Substitutions in a minibinder against a Rhizobacter TraR/DksA family regulator

The binder covers a stretch of helix and the loop that follows it on the target, a TraR/DksA family transcriptional regulator from Rhizobacter sp. The binder is an 82-residue helical miniprotein. All structures and outcomes here are computed predictions, and none is measured.

Target sequence: MSPLTAQQTRSLELLLIEREKQLDAEIASARDATRQRNDARLGDVTDRKEGADQDVTEEVAEAETGRDITELNAVQAARLRLGAGLYGRCLDCAEPIAYARLQAQPAASRCARCQTGHEEKLGQQR

Starting binder: QKKKEIKKLIKKLKKQMEEQTKRFKDFLKEIEKAKEKAKKLDPEEREKAIKELSKAAFRAEVGFVIPQSYFKRLIDIAEKLL

A model of the two together, with the target as the first chain:
Amino acid sequence: MSPLTAQQTRSLELLLIEREKQLDAEIASARDATRQRNDARLGDVTDRKEGADQDVTEEVAEAETGRDITELNAVQAARLRLGAGLYGRCLDCAEPIAYARLQAQPAASRCARCQTGHEEKLGQQR
Amino acid sequence: QKKKEIKKLIKKLKKQMEEQTKRFKDFLKEIEKAKEKAKKLDPEEREKAIKELSKAAFRAEVGFVIPQSYFKRLIDIAEKLL
Repeated sequence: MSPLTAQQTRSLELLLIEREKQLDAEIASARDATRQRNDARLGDVTDRKEGADQDVTEEVAEAETGRDITELNAVQAARLRLGAGLYGRCLDCAEPIAYARLQAQPAASRCARCQTGHEEKLGQQR
Repeated sequence: QKKKEIKKLIKKLKKQMEEQTKRFKDFLKEIEKAKEKAKKLDPEEREKAIKELSKAAFRAEVGFVIPQSYFKRLIDIAEKLL
């Protein structure tokens, strides 16, 4: 039933494990950086221009962390599918996801066609 | 007091898991009934129907397994707090 060989599945599992580890580290590092900026602000309350620059920096960091958390959830879900023997099939159409696509994006849950359709619907959302 | 609220949460999560399991099993039974009815179709229509029913079963299985795994994890965490 799986469209992947056992070797391909093991290779993709290793990619998922490594990506999960990297995202955990990046999220932890982003949280440490936020604490350090907040500590520096508490020590220097006289520089309004620097405070505004830090507000922009915090917005960018929060957006980046939000994307990392979203990807971490997708990686964890892909690992659960892999452990249940459900990995490698599109969640929208149930067709196999190309191995090359999974090599590039191991957490992908949609084939390229359904992913394009999903993105078009998001662009047309109410 | 905290332990009482944690026990309530565990009961709620277990009830949700049981309800999801029942809905999933009922859906799979409906899929099997539809597959049996599809045997009456011409070969081309039968093949198309079986393919679509198998896709529905796959999507239902994914939609069951993932939340069940999260509920089990939450229950495990909550039980360690008791």

The target helix presents Gln76, Ala77, Leu80, Arg81 and Ala84, and the loop presents Leu86 and Arg89 through Glu95. The binder meets both with its second helix. Substitutions are always in the binder, and the partners they touch are target residues. Each mutant is compared with the baseline, the best design so far.

1. Leucine 9 to methionine is paired with arginine 73 to isoleucine. Leu9, in the first helix, has no lasting target contact, and Arg73 grazes Gln76. With these in place, the binder is predicted to bind worse. Neither new residue holds a contact, and binder Lys55 loses its hydrogen bond to the Cys93 backbone. Isoleucine may be too short and nonpolar for Gln76.

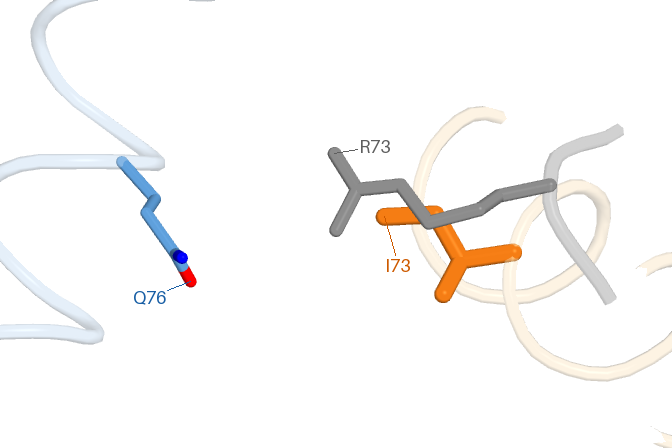
Arginine 73 to isoleucine beside target Gln76, with the old side chain gray, the new one orange and the target blue. The close-ups each come from a single predicted structure, whose polar contacts are dashed; only those that persist from model to model count as bonds in the text.

2. This mutant combines lysine 48 to arginine with serine 69 to glycine. Lys48 has no stable partner, and Ser69 rests on Leu80. Predicted binding improves, and both substitutions enter the baseline. Arg48 stays free and Gly69 only brushes Leu80. Binder Val62 gains Arg81, while Lys55 loses its Cys93 hydrogen bond and Glu95 salt bridge. Removing the serine side chain may let the helix settle closer.

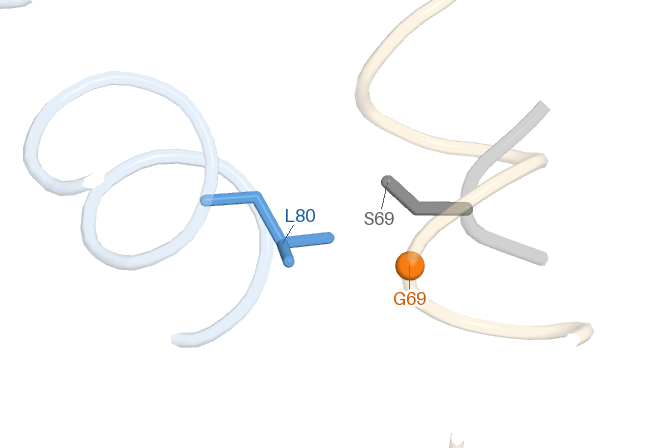
Serine 69 to glycine beside target Leu80.

3. Arginine 59 to methionine comes with tyrosine 70 to serine. Arg59 hydrogen bonds to the Leu91 and Asp92 backbone, and Tyr70 lies against Leu80. When these are introduced, predicted binding is greatly weakened. The binder cannot be placed reliably. Methionine has no side-chain hydrogen bond donor and serine offers little to cover Leu80, so either could be responsible.

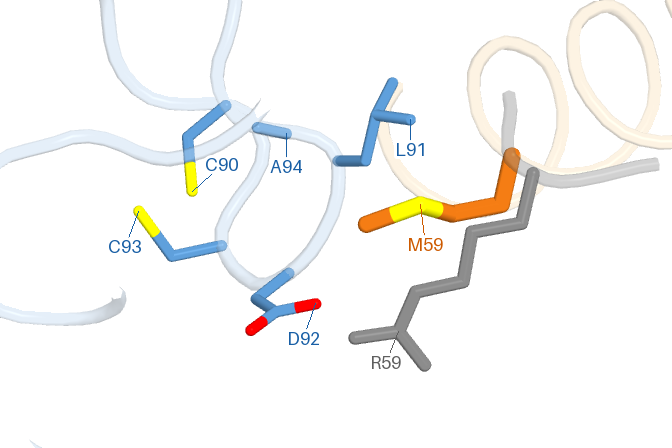
Arginine 59 to methionine near target residues Cys90 through Ala94.

4. Next are phenylalanine 58 to tyrosine and valine 65 to alanine. Phe58 nestles among Leu86, Arg89, Leu91 and Ala94, and Val65 meets Leu80, Ala84 and Leu86. In predicted binding, the pair is a large step backward. No dependable complex emerges. Adding a hydroxyl and shrinking a valine may both disturb the nonpolar contact around Leu86.

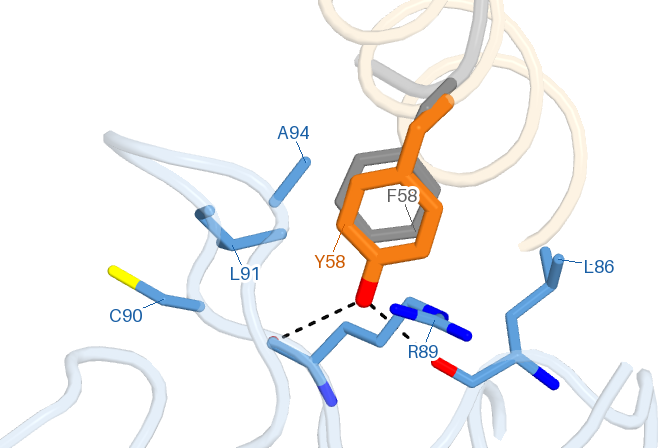
Phenylalanine 58 to tyrosine near target Leu86, Arg89, Leu91 and Ala94.

5. Lysine 55 to asparagine accompanies glutamate 61 to valine. Lys55 lies along Cys93 and Ala94, and Glu61 against Leu86. The computed result is a severe regression from the baseline. The binding position is unresolved. Both replacements are shorter and less suited to a helix, which may matter.

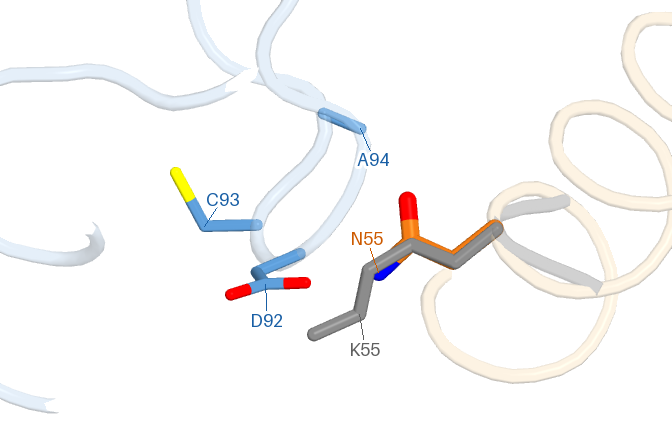
Lysine 55 to asparagine, overlaid on the baseline pose, near target Asp92, Cys93 and Ala94.

6. Phenylalanine 58 to valine is tested with arginine 73 to leucine. Phe58 occupies its site between Leu86 and Ala94, while Arg73 skims Glu20 and Gln76. With these in place, the binder is expected to bind far worse. Its placement is uncertain. Valine probably cannot span the surface that the ring covers.

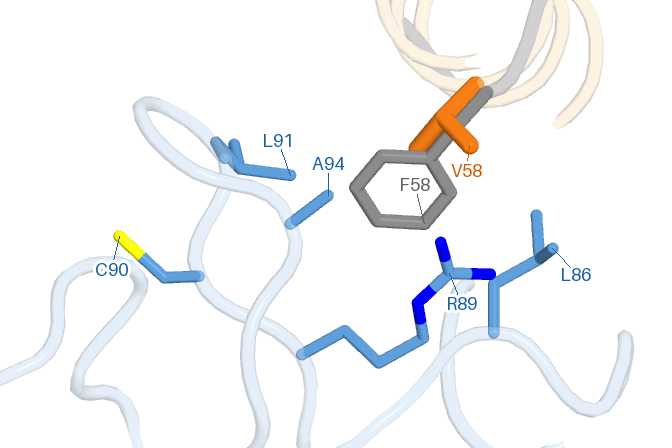
Phenylalanine 58 to valine, overlaid on the baseline pose, near target Leu86, Arg89, Leu91 and Ala94.

7. Lysine 55 to arginine joins arginine 73 to phenylalanine. Lys55 touches Cys93 and Ala94, and Arg73 lightly meets Glu20 and Gln76. Predicted binding worsens sharply. Arg55 hydrogen bonds to the Cys93 backbone and keeps Ala94, while Phe73 finds no lasting partner. These modest changes do not explain so large a loss.

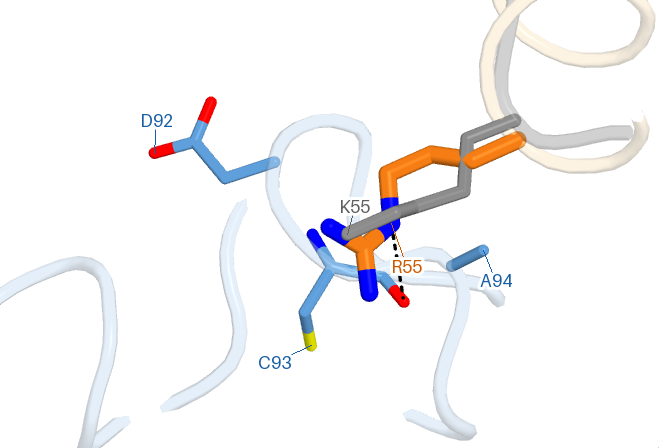
Lysine 55 to arginine near target Asp92, Cys93 and Ala94.

8. This mutant carries phenylalanine 58 to isoleucine and tyrosine 70 to histidine. Phe58 sits against the loop, including Leu86 and Leu91, and Tyr70 against Leu80. Once these are introduced, modelled binding is much weaker. No trustworthy arrangement is found. Isoleucine lacks the flat ring and histidine is a polar neighbour for leucine, so both ends of the interface may suffer.

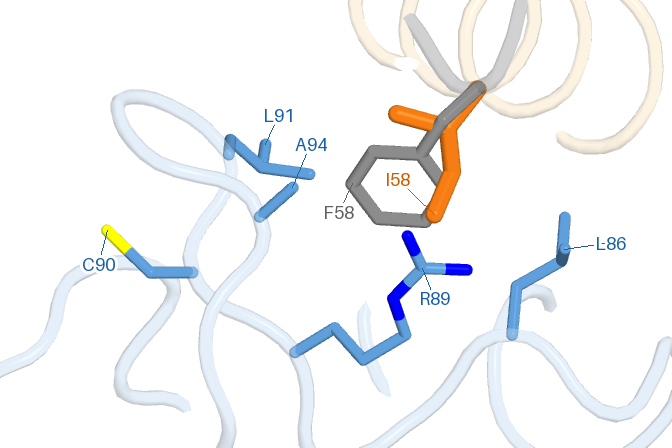
Phenylalanine 58 to isoleucine, overlaid on the baseline pose, near target Leu86, Arg89, Leu91 and Ala94.

9. Isoleucine 66 to valine is paired with tyrosine 70 to methionine. Ile66 touches Ala77 and Leu80, and Tyr70 touches Leu80. In predicted binding, this is an improvement, and both substitutions are carried forward. Val66 keeps the same partners, Met70 reaches Gln76 and Ala77 as well as Leu80, and binder Arg73 now hydrogen bonds to Gln76. Flexible methionine beside a smaller neighbour may follow the target helix better, though neither substitution is tested alone.

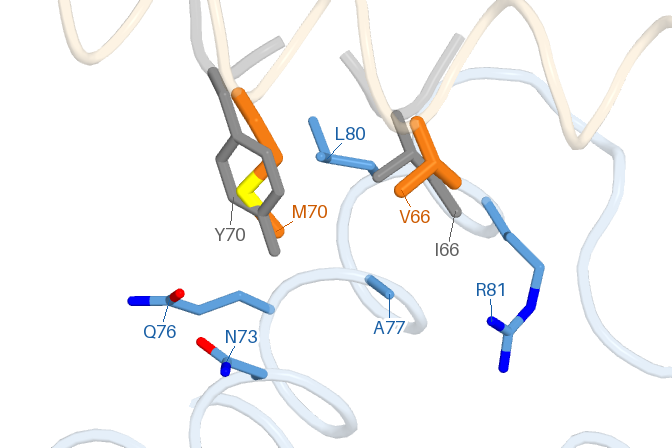
Tyrosine 70 to methionine and isoleucine 66 to valine near target Asn73, Gln76, Ala77, Leu80 and Arg81.

10. Valine 62 to threonine comes with arginine 73 to lysine. Val62 contacts Arg81, Leu86 and Leu91, and Arg73 leans on Gln76 and hydrogen bonds to it. The prediction is a large regression. The binder shifts, Thr62 loses Leu86, and Lys73 only grazes Gln76. A hydroxyl between leucines is likely unfavourable, and lysine does not reproduce the arginine's bond.

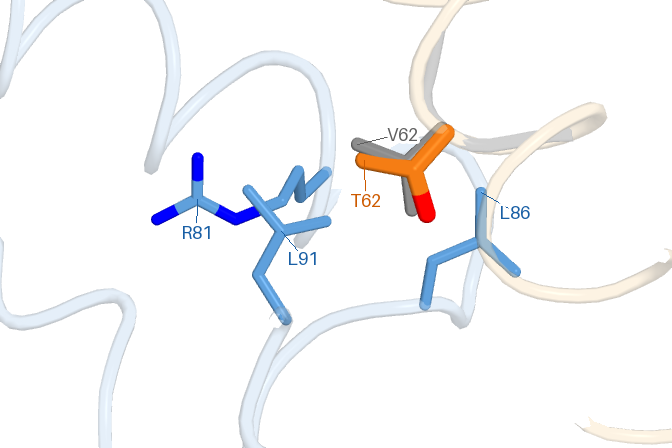
Valine 62 to threonine near target Arg81, Leu86 and Leu91.

11. Here the substitutions are arginine 59 to lysine and methionine 70 to leucine. Arg59 bonds to the Leu91 and Asp92 backbone, and Met70 spans Gln76, Ala77 and Leu80. With these in place, the binder is predicted to bind worse. Lys59 keeps the Asp92 bond but loses Leu91, and Leu70 retains only Leu80. Each replacement preserves the general chemistry but seems to lack the reach.

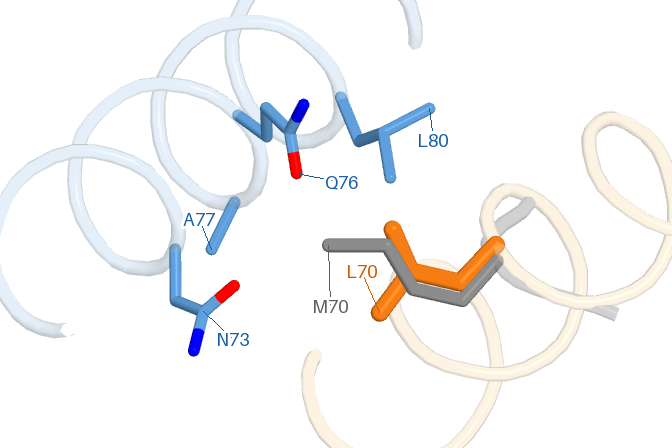
Methionine 70 to leucine near target Asn73, Gln76, Ala77 and Leu80.

12. Glutamate 61 to phenylalanine accompanies methionine 70 to lysine. Glu61 borders Leu86, and Met70 covers Gln76, Ala77 and Leu80. Computed binding worsens greatly. The complex has no reliable geometry. The ring may crowd Leu86, or the lysine charge may sit poorly by Ala77 and Leu80.

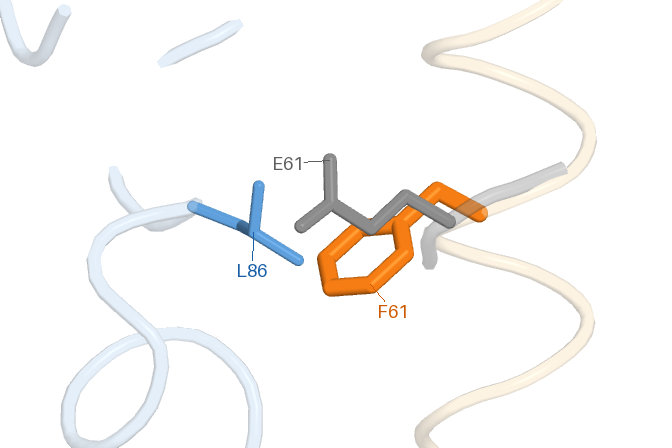
Glutamate 61 to phenylalanine, overlaid on the baseline pose, beside target Leu86.

13. Phenylalanine 58 to tyrosine is combined with methionine 70 to leucine. Phe58 touches Leu86, Arg89, Leu91 and Ala94, and Met70 touches Gln76, Ala77 and Leu80. When these enter the baseline sequence, predicted binding is greatly weakened. Tyr58 hydrogen bonds to the Leu86 and Arg89 backbone but leaves Leu91 and Ala94. Leu70 keeps only Leu80, and binder Arg59 loses its Leu91 bond. The new hydrogen bonds apparently do not repay these losses.

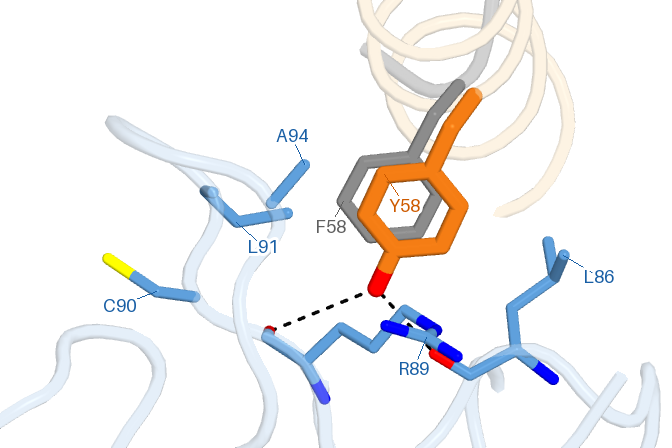
Phenylalanine 58 to tyrosine near target Leu86, Arg89, Cys90, Leu91 and Ala94.

14. Phenylalanine 58 to tyrosine is now paired with arginine 73 to lysine. Phe58 has the same loop partners, and Arg73 bonds to Gln76. In modelled binding, this is a step backward. Tyr58 makes the same backbone bonds and keeps Leu91 but loses Ala94, while Lys73 just brushes Gln76. The hydroxyl may draw the ring away from its nonpolar seat, though the lost Gln76 bond could also account for the result.

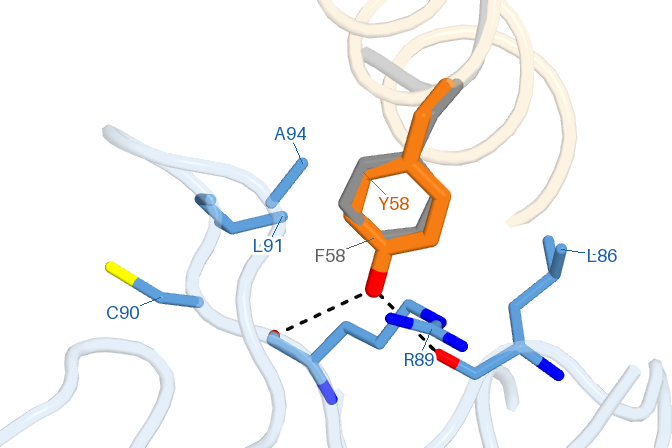
Phenylalanine 58 to tyrosine beside target Leu86, Arg89, Leu91 and Ala94.

15. Phenylalanine 58 to methionine comes with methionine 70 to leucine. Phe58 lies on the loop from Leu86 to Ala94, and Met70 on Gln76, Ala77 and Leu80. The computed outcome is a steep regression. No binding position is well supported. Nonpolar character alone may be insufficient at 58, although every mutant with Leu70 also falls short.

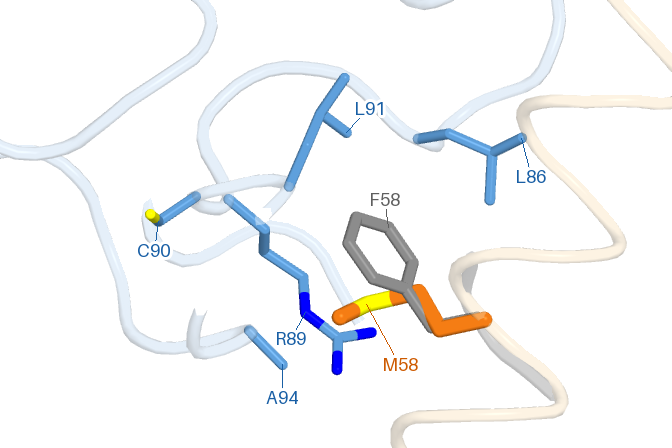
Phenylalanine 58 to methionine, overlaid on the baseline pose, near target Leu86, Arg89, Leu91 and Ala94.

16. Phenylalanine 58 to isoleucine joins glycine 69 to phenylalanine. Phe58 contacts Leu86, Arg89, Leu91 and Ala94, and Gly69 skims Leu80. With these in place, the binder is expected to bind far worse. Its position is unsettled. Besides losing the ring at 58, it gains bulk at 69 that may collide with Leu80.

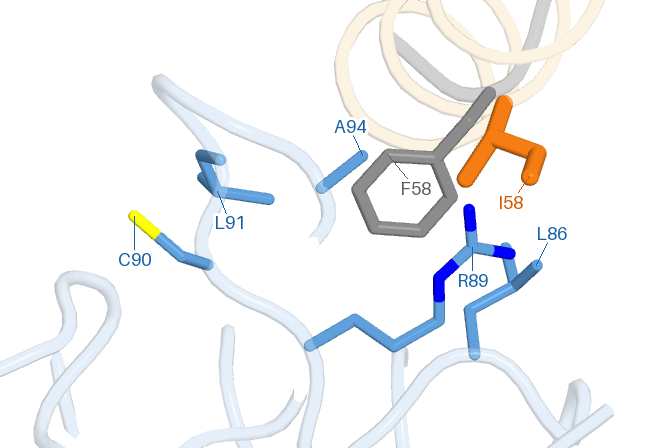
Phenylalanine 58 to isoleucine, overlaid on the baseline pose, beside target Leu86, Arg89, Cys90, Leu91 and Ala94.

17. Lysine 55 to methionine is tested with arginine 73 to histidine. Lys55 rests on Cys93 and Ala94, and Arg73 bonds to Gln76. Predicted binding worsens. Met55 preserves the lysine's contacts, whereas His73 holds none. Losing Gln76 is the more visible explanation, but the missing charge at 55 may contribute.

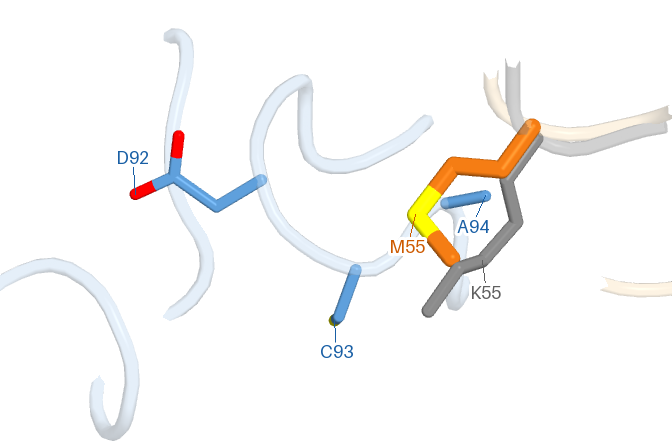
Lysine 55 to methionine near target Asp92, Cys93 and Ala94.

18. Arginine 59 to tyrosine accompanies glycine 69 to tryptophan. Arg59 bonds to the Leu91 and Asp92 backbone, and Gly69 lightly touches Leu80. When these are introduced, predicted binding is severely weakened. No credible pose results. Tyrosine probably cannot bridge the backbone as arginine does, and tryptophan may push the helix off Leu80.

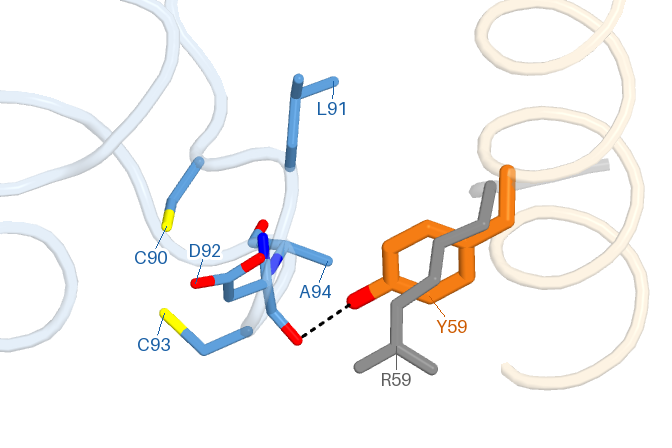
Arginine 59 to tyrosine near target residues Cys90 through Ala94.

The best design is mutant 9, carrying lysine 48 to arginine, isoleucine 66 to valine, serine 69 to glycine and tyrosine 70 to methionine. It is predicted to bind far better than the starting binder, with a confidently modelled interface.

Final binder: QKKKEIKKLIKKLKKQMEEQTKRFKDFLKEIEKAKEKAKKLDPEERERAIKELSKAAFRAEVGFVVPQGMFKRLIDIAEKLL

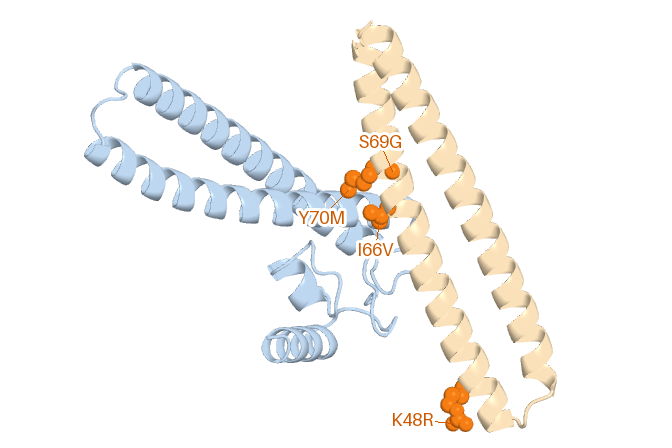
The final complex, with the target pale blue, the binder pale orange and side chains that differ from the start as orange spheres.

Since all substitutions come in pairs, preferences at single positions are inferences. The predictions favor a nonpolar binder face running from the target loop to the target helix. Phe58 covers Leu86, Arg89, Leu91 and Ala94, Val62 and Val65 flank Leu86, and Val66 and Met70 cover Ala77 and Leu80, with little or no side chain at 69. Long polar side chains suit the edges: Arg59 for the Leu91 and Asp92 backbone, Arg73 for Gln76, Lys55 along Cys93 and Ala94, and Glu61 beside Leu86.

The predictions disfavor replacing the phenylalanine at 58, even with tyrosine, and putting polar groups at 62, leucine or small or charged residues at 70, or large rings at 69. They also favor keeping both interface arginines, whose hydrogen bonds lysine does not fully reproduce.